The site on this target, a nucleic acid-binding protein, posed a problem of mixed chemistry: helices crowded with lysine and arginine surrounded a hydrophobic patch and a short stretch of strand. A binder had to accommodate all that positive charge while covering the nonpolar surface within it. All structures and outcomes here were computed, and none was measured.

The target sequence: MSDLKVVSNAGPLISLSSINQLNLLKLLFGTVFIPQAVYREVVILGDNRPGQTEVLKADWIRQLNVGSTAMSRLMLDKLDEGESESIVLASDLNADYIILDEKLARRKAKRIGLSVVGTLGIFLMAKKADHIQDVASLLADLEKTPFRMDNRIRLKILEKAGE

The starting binder, a nanobody: QVQLQESGGGLVQAGGSLRLSCAASGRIDDINDMGWYRQAPGKERELVATIRSDGFTEYADSVRGRFTIARDNAKNTVYLQMNSLNPEDTAVYYCNADEFDLDRYLYVDYWGQGTQVTVSS

Folding the sequences together gives this model.
């Protein structure tokens, strides 16, 4: 395998763009795939919010359409459209990772066998791969955004990062 | 890696009570949330109650006021006290633990095998 197959939901793209770290996804994964609903949310309907410009300019983020409408409806139970399409796309691609931060979406993705990484996991991967030096700084930046983080998880991430 | 063992299910008459227990073992240091879900025949698994390691609880609307979740961090055990049971509570109840696996950088769920609760009218 020369490249990983990674699908992302809108939330992680927005969060990473808010702290000027969207490029970490390119450094870690090369190419990232998103479904139409995520592109629409972040770029088309972005309204100058974080992620709009960054995703539009990222030629390494590729949009793919999801197939079955019936399968999408089964996944949409209590999930938004972007989450449902991301899970279906990741399943169709046999993705190595799906990037999700929302608890219900994460649980549904895991139930069908997908490997789920979140924004905080991206920081640990990037530190391990020497793309960043200071996870604590990124967590501090993330706390200034609407991203919510449990204090106990923050402390465990810093301990794992050796900080 | 994490094993969840449920107990306490059974048959009970409407209006009765049951107490479910779920003990976690294995690599338990990174468990953040524990809780209970249930699945009635022909229905999707639904949340019943969760409790975080800091004690914050959430309940489904259908069980608020009747069910109480509690956690004994020393025993890594979560309990669900179910009072005023009715036939609509009949389901398989699953214990769940949620963790962020720091070695794999992944969110991981663990599930018990389920315990049957049957409420007769």

Residues are numbered sequentially along each chain, not by an antibody scheme. Swaps always refer to the binder. Each design was built on, and compared with, the best so far, called the parent sequence.

## Design 1

From what the model said, N32L/S53Y/L102F/Y105F likely had no effect on binding. L32 in CDR1 and Y53 in CDR2 gave up hydrogen bonds to target R152, packing against target I153 and R152 respectively. In CDR3, F102 kept the leucine's partners and F105 added target K128. Gains and losses may have cancelled, and the parent sequence stayed.

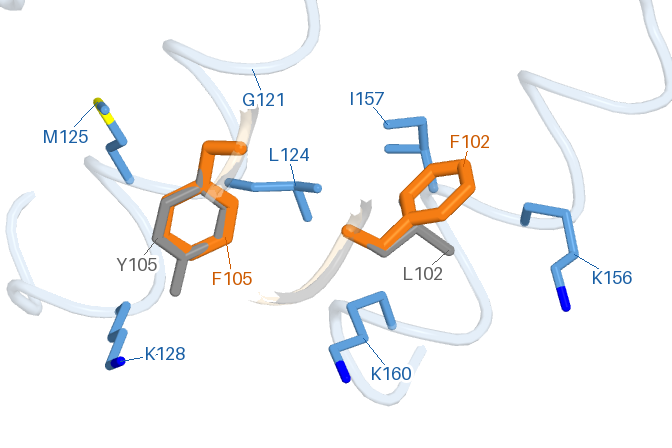
Y105F and L102F near target L124, M125, K156 and K160, with old side chains gray, new ones orange and target residues blue. Each close-up shows one of several predicted models, with close polar atoms joined by dashes; the text goes by what most predictions agree on, which may be fewer bonds.

## Design 2

Y105F alone looked like a wash in the prediction and was not kept. The ring still lay on target L124 and M125 and now reached K128. This largely nonpolar spot apparently had little need for the hydroxyl.

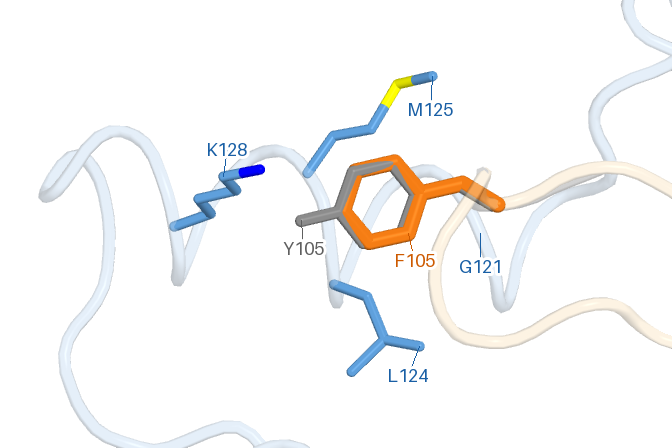
Y105F beside target G121, L124, M125 and K128.

## Design 3

For predicted binding, D98G was neutral and was not adopted. This CDR3 aspartate had formed salt bridges with target R106 and K110, whereas glycine only grazed target K103. Contacts shifted elsewhere, including a new hydrogen bond from binder S53 to target D150, which may have offset the loss.

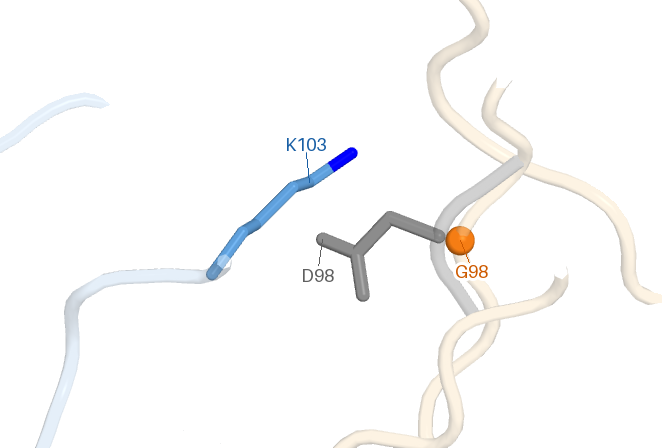
D98G near target K103, with the old binder laid onto the new pose.

## Design 4

Following D109R, the binder was expected to hold the target less tightly, and the swap was dropped. D109 in CDR3 had paired with target R107 and K110. The variant could not be placed reliably, plausibly because arginine turned that attraction into repulsion.

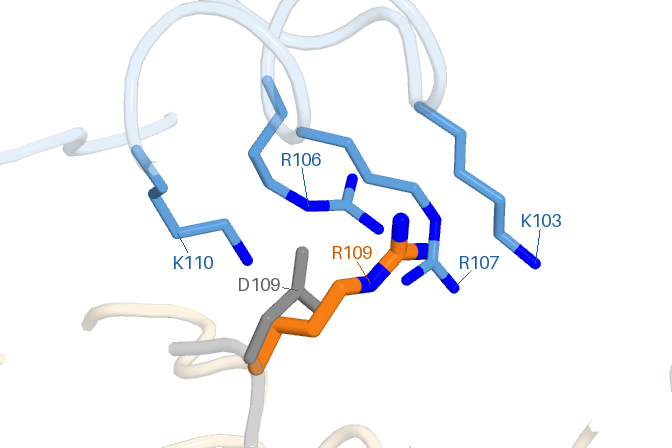
D109R laid onto the earlier design's pose, near target R106, R107 and K110.

## Design 5

With I31D in place, modelled binding was about the same, so the parent sequence stood. Position 31 in CDR1 lost its backbone hydrogen bond to target R152, while binder D30 switched its salt bridge from target K156 to R152. The added acid made no ion pair of its own.

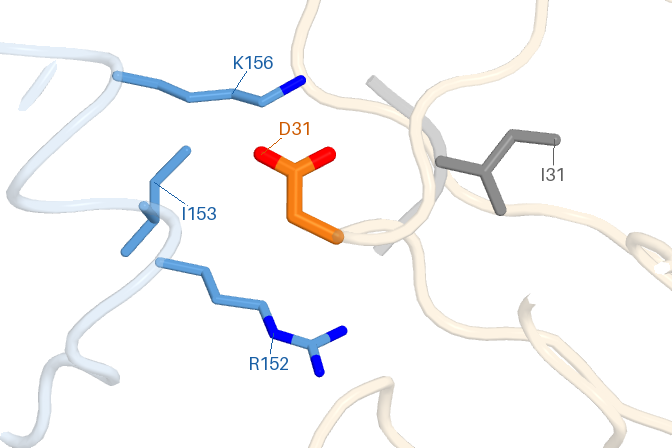
I31D near target R152, I153 and K156, with the old binder laid onto the new pose.

## Design 6

According to the model, D98N/D109T likely diminished binding greatly, and it was discarded. It removed both CDR3 acids facing target R106, R107 and K110, and no trustworthy pose emerged. Since D98G had been tolerated, the loss of D109 or of both charges together was a possible cause, though asparagine itself may have fitted poorly.

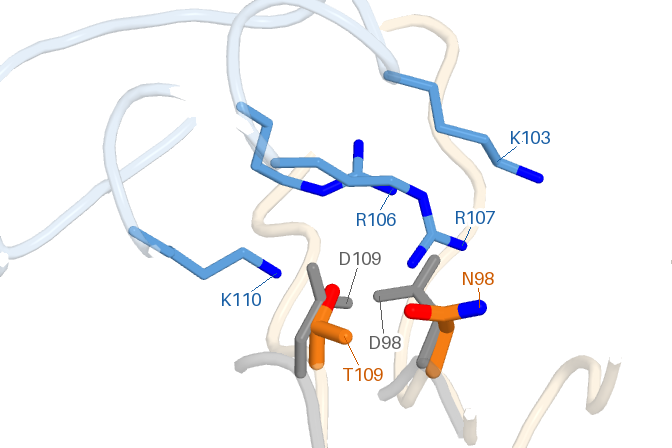
D109T and D98N laid onto the earlier design's pose, near target R106, R107 and K110.

## Design 7

The S53Y/D98E mutant looked like a large improvement in the prediction and became the parent sequence. Y53 replaced a hydrogen bond to target R152 with packing against it, while E98 retained the salt bridges to target R106 and K110. Glutamate's extra reach may have eased those pairings, and an aromatic ring suits arginine's flat guanidinium, but neither swap was tested alone.

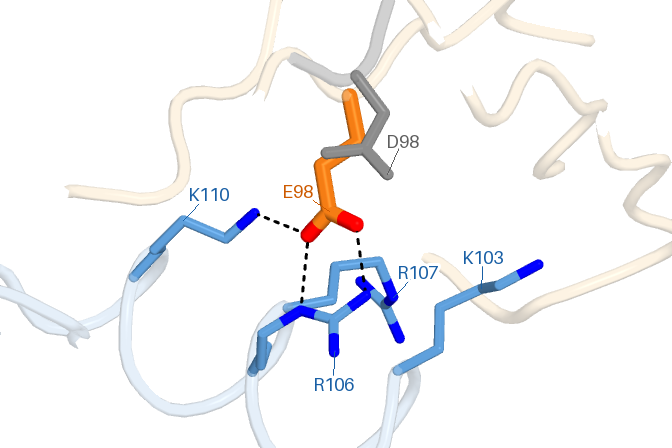
D98E among target K103, R106, R107 and K110.

## Design 8

For computed binding, D30T was beneficial, and it was carried forward. T30 in CDR1 surrendered the salt bridge to target K156 but packed against target I153 and K156, and binder D29 took over the ion pair. The loop seemingly gained nonpolar contact while keeping the lysine paired.

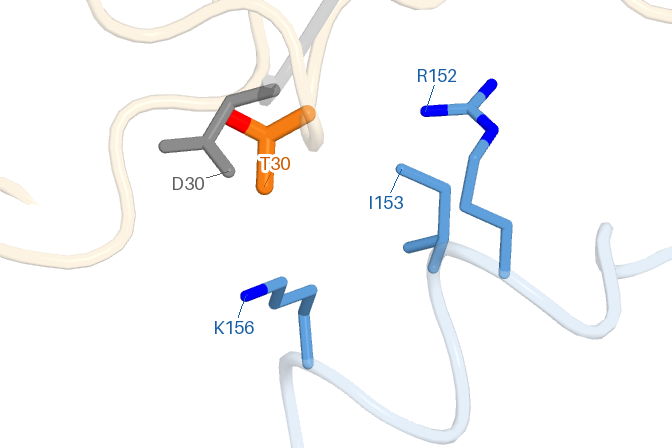
T30 replacing D30 beside target R152, I153 and K156.

## Design 9

Following E98S, the binder was predicted to bind far less tightly, and the swap was rejected. Serine could not replace the salt bridges to target R106 and K110, and the pose became uncertain. Charge alone was an incomplete explanation, because glycine had been tolerated here in the starting sequence.

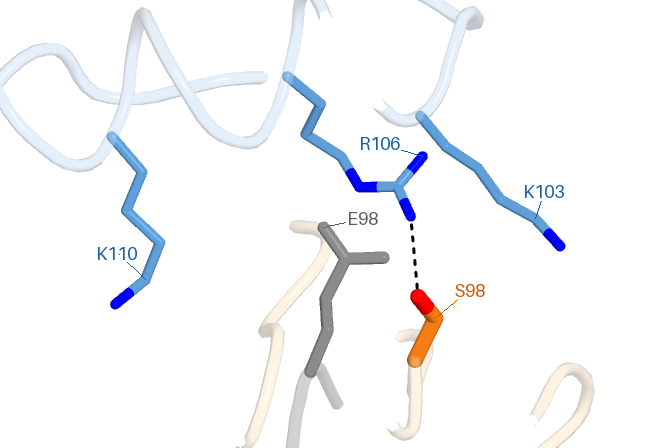
E98S near target K103, R106 and K110.

## Design 10

With D33E/Y105F in place, predicted binding roughly matched the parent sequence, which was retained. E33 in CDR1 made the same salt bridges as aspartate, to target K103 and R107, so its extra length brought no new partner. F105 added target G121 and K128 without evident benefit.

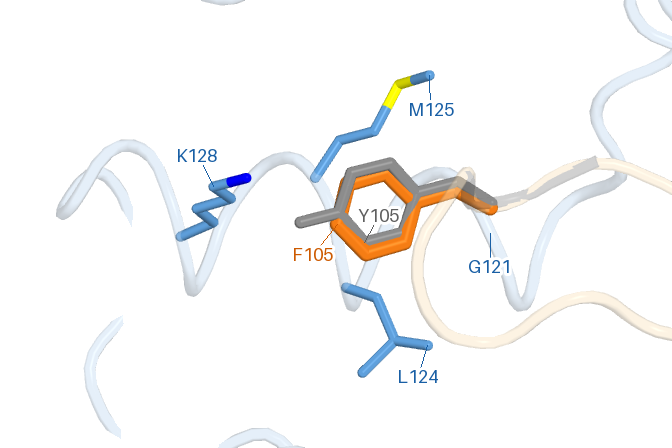
Y105F against target G121, L124, M125 and K128.

## Design 11

The model suggested that I31Q/Y53R/L102V/L106Y likely weakened binding severely, and it was set aside. Q31 kept the backbone bond to target R152, but R53 brought a like charge beside that arginine. V102 added target L124, while Y106 in CDR3 traded target Y97 and S115 for V116. Binder D29 also lost its hold on target R152 and K156. No single swap could be blamed.

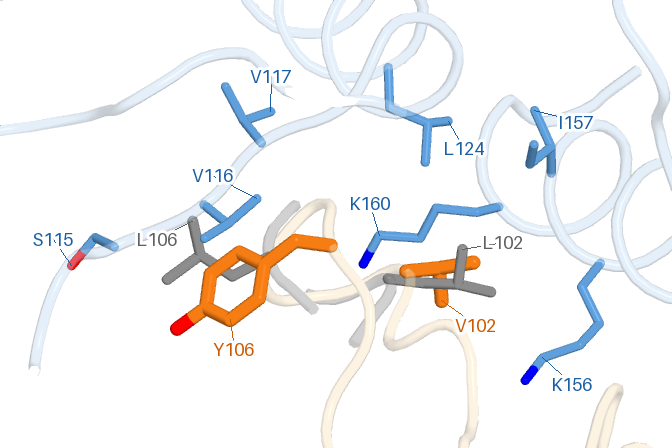
L102V and L106Y near target S115, V116, L124, K156 and K160.

## Design 12

The D33E/Y53R/D103E/Y105F mutant looked much like the parent sequence in the prediction and did not replace it. E33 paired only with target R107, E103 in CDR3 preserved the salt bridge to target K160, and F105 again spread its contacts. R53 still packed on target R152 despite their like charges, suggesting it had not sunk design 11 by itself.

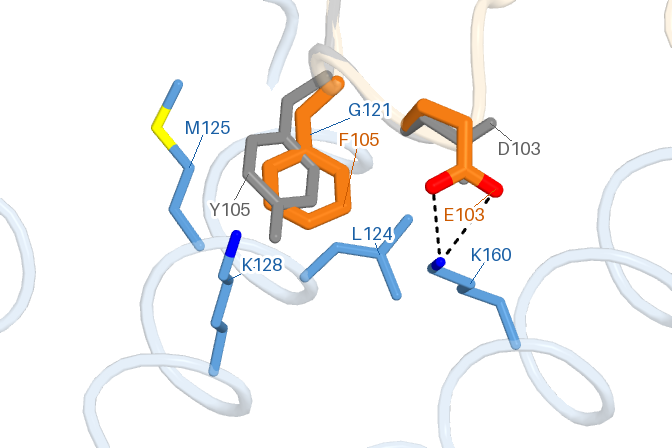
Y105F and D103E near target L124, M125, K128 and K160.

## Design 13

For modelled binding, I28T/Y105F was neutral and was not retained. Both isoleucine and threonine at this CDR1 position merely brushed target R152, so the change in polarity probably mattered little. F105 behaved as before.

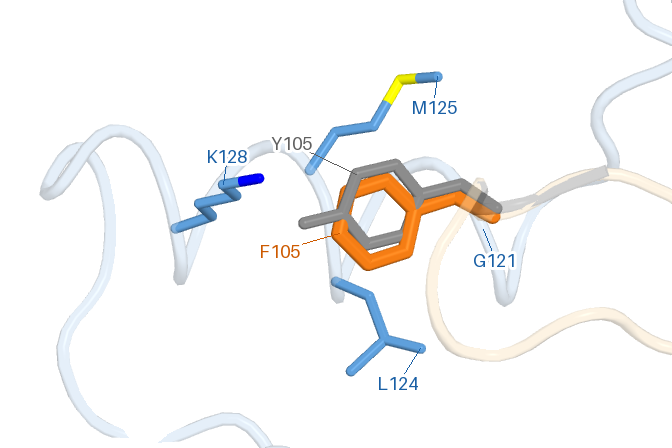
Y105F next to target G121, L124, M125 and K128.

## Design 14

Following N32L/R52E/D103E/Y105F, the binder was expected to bind more tightly, and this became the parent sequence. In CDR2, R52 had scarcely met target K103, whereas E52 formed a salt bridge with it. L32 packed on target I153, E103 held target K160, and F105 covered its familiar patch. The charge reversal was an appealing explanation, since the other swaps had all appeared in neutral designs, but it was never isolated.

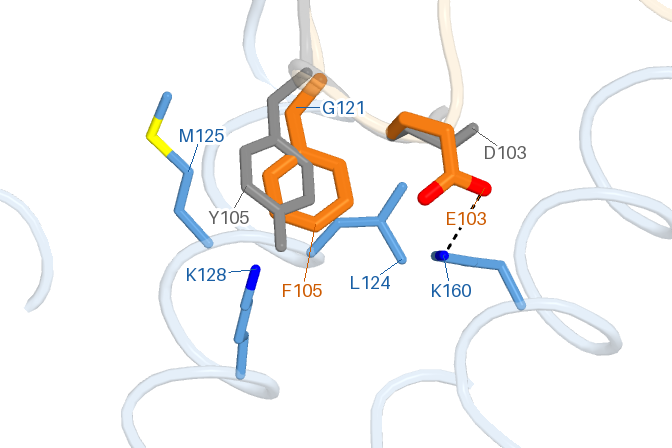
Y105F and D103E beside target G121, L124, M125, K128 and K160.

## Design 15

With T50R/E103F in place, computed binding was about level with the parent sequence, which stayed. R50 in CDR2 packed against target R107 but sat near its positive charge and that of target K103. F103 gave up the salt bridge to target K160. The contacts did not make clear why this cost so little.

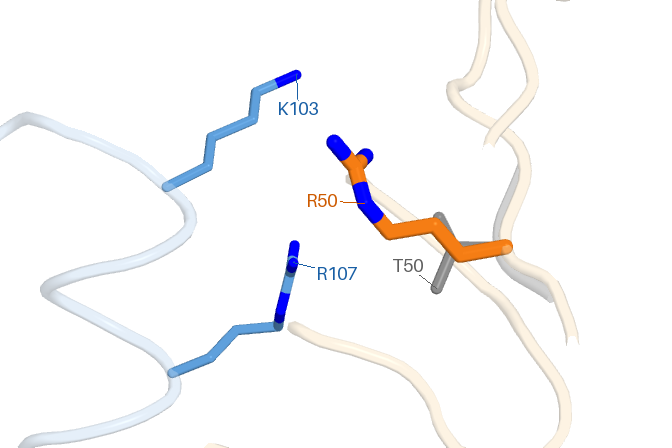
T50R beside target K103 and R107.

## Design 16

By the model's account, D29N/T30I/E103S/D109G likely diminished binding, and it was not kept. I30 preserved threonine's packing, but the other swaps removed salt bridges to target K156, K160 and K110. As design 15 had tolerated losing E103, the likelier cause was the loss of D29, D109 or several acids at once.

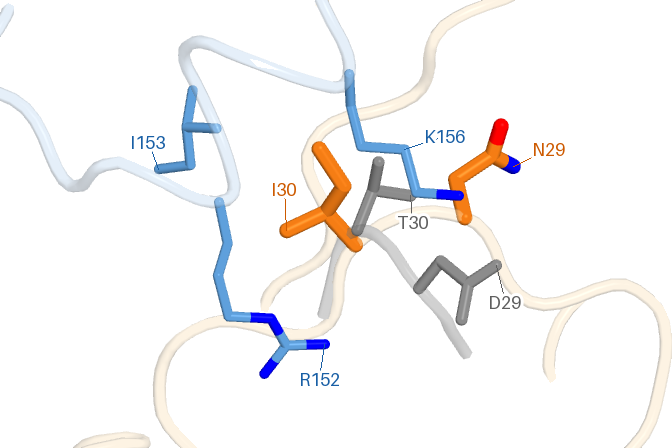
T30I and D29N near target R152, I153 and K156.

## Design 17

The D29G/L32M/Y53P/L106N mutant looked like a large step backward in the prediction and was dropped. M32 added target D150 and P53 still touched target R152, but G29 lost the bonds to target R152 and K156. Polar N106 largely withdrew from target Y97, V116 and V117. Either loss could have contributed.

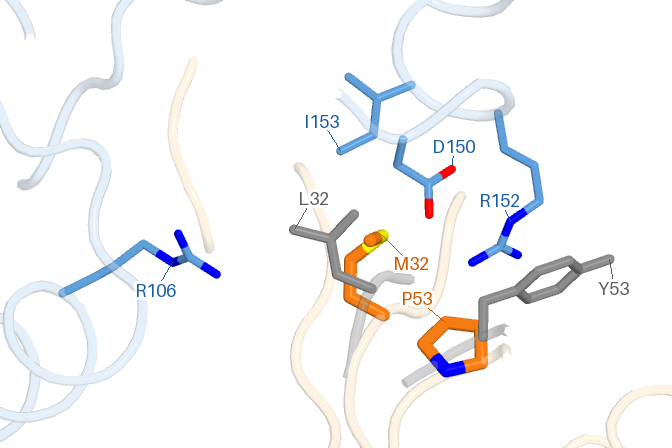
L32M and Y53P near target D150, R152 and I153.

## Design 18

For predicted binding, L106P was strongly detrimental and was rejected. Leucine had packed on target Y97, V116 and V117, while proline only skimmed the valines. Proline may also have strained the backbone beside binder Y107, which hydrogen-bonded to target V116 in the parent sequence. Together with the tyrosine and asparagine variants, this suggested that leucine's size and shape suited the spot.

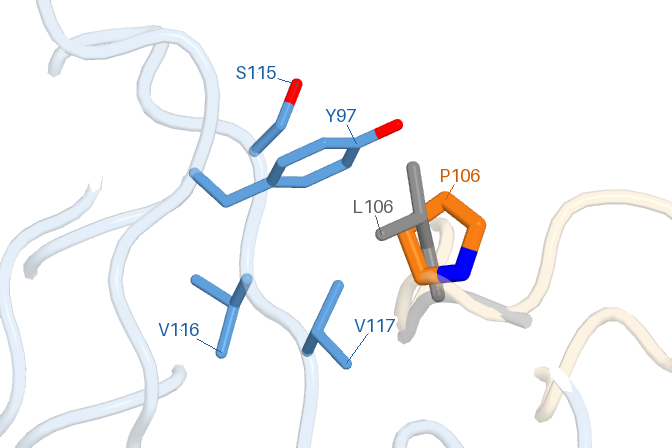
L106P beside target Y97, S115, V116 and V117.

## What this target wanted

The best overall was design 14, carrying D30T/N32L/R52E/S53Y/D98E/D103E/Y105F, with a confidently placed interface and predicted binding far better than at the start.

Its sequence: QVQLQESGGGLVQAGGSLRLSCAASGRIDTILDMGWYRQAPGKERELVATIEYDGFTEYADSVRGRFTIARDNAKNTVYLQMNSLNPEDTAVYYCNAEEFDLERFLYVDYWGQGTQVTVSS

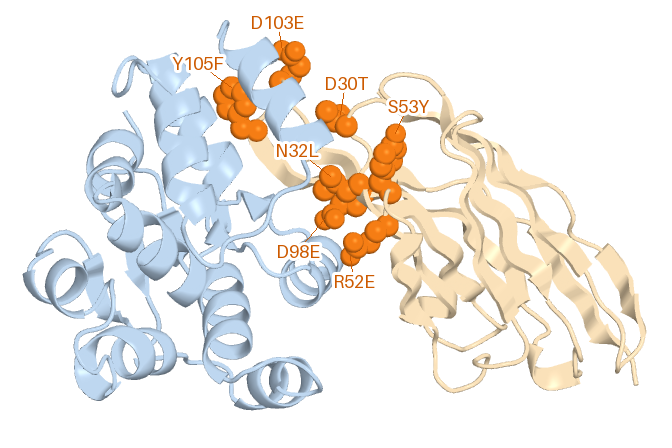
The whole final complex, with the target pale blue, the binder pale orange and side chains that differ from the start as orange spheres.

The predictions favored acids facing the target's basic helices: binder E98 against target R106 and K110, D109 against K110, D33 and E52 against K103, and D29 against K156. The acid at binder position 103 appeared more dispensable.

They also favored a nonpolar CDR3 core, with binder F100 and L102 on the helical patch around target L124 and I157, either tyrosine or phenylalanine at 105, and leucine at 106 against the strands, next to Y107's backbone bond. At the edge, the best design packed binder T30 and L32 on target I153, and Y53 on target R152.

The predictions argued against arginine at 109, serine in place of E98, proline at 106, and stripping several acids at once. Extra contacts alone were no guarantee of better predicted binding, as Y105F showed.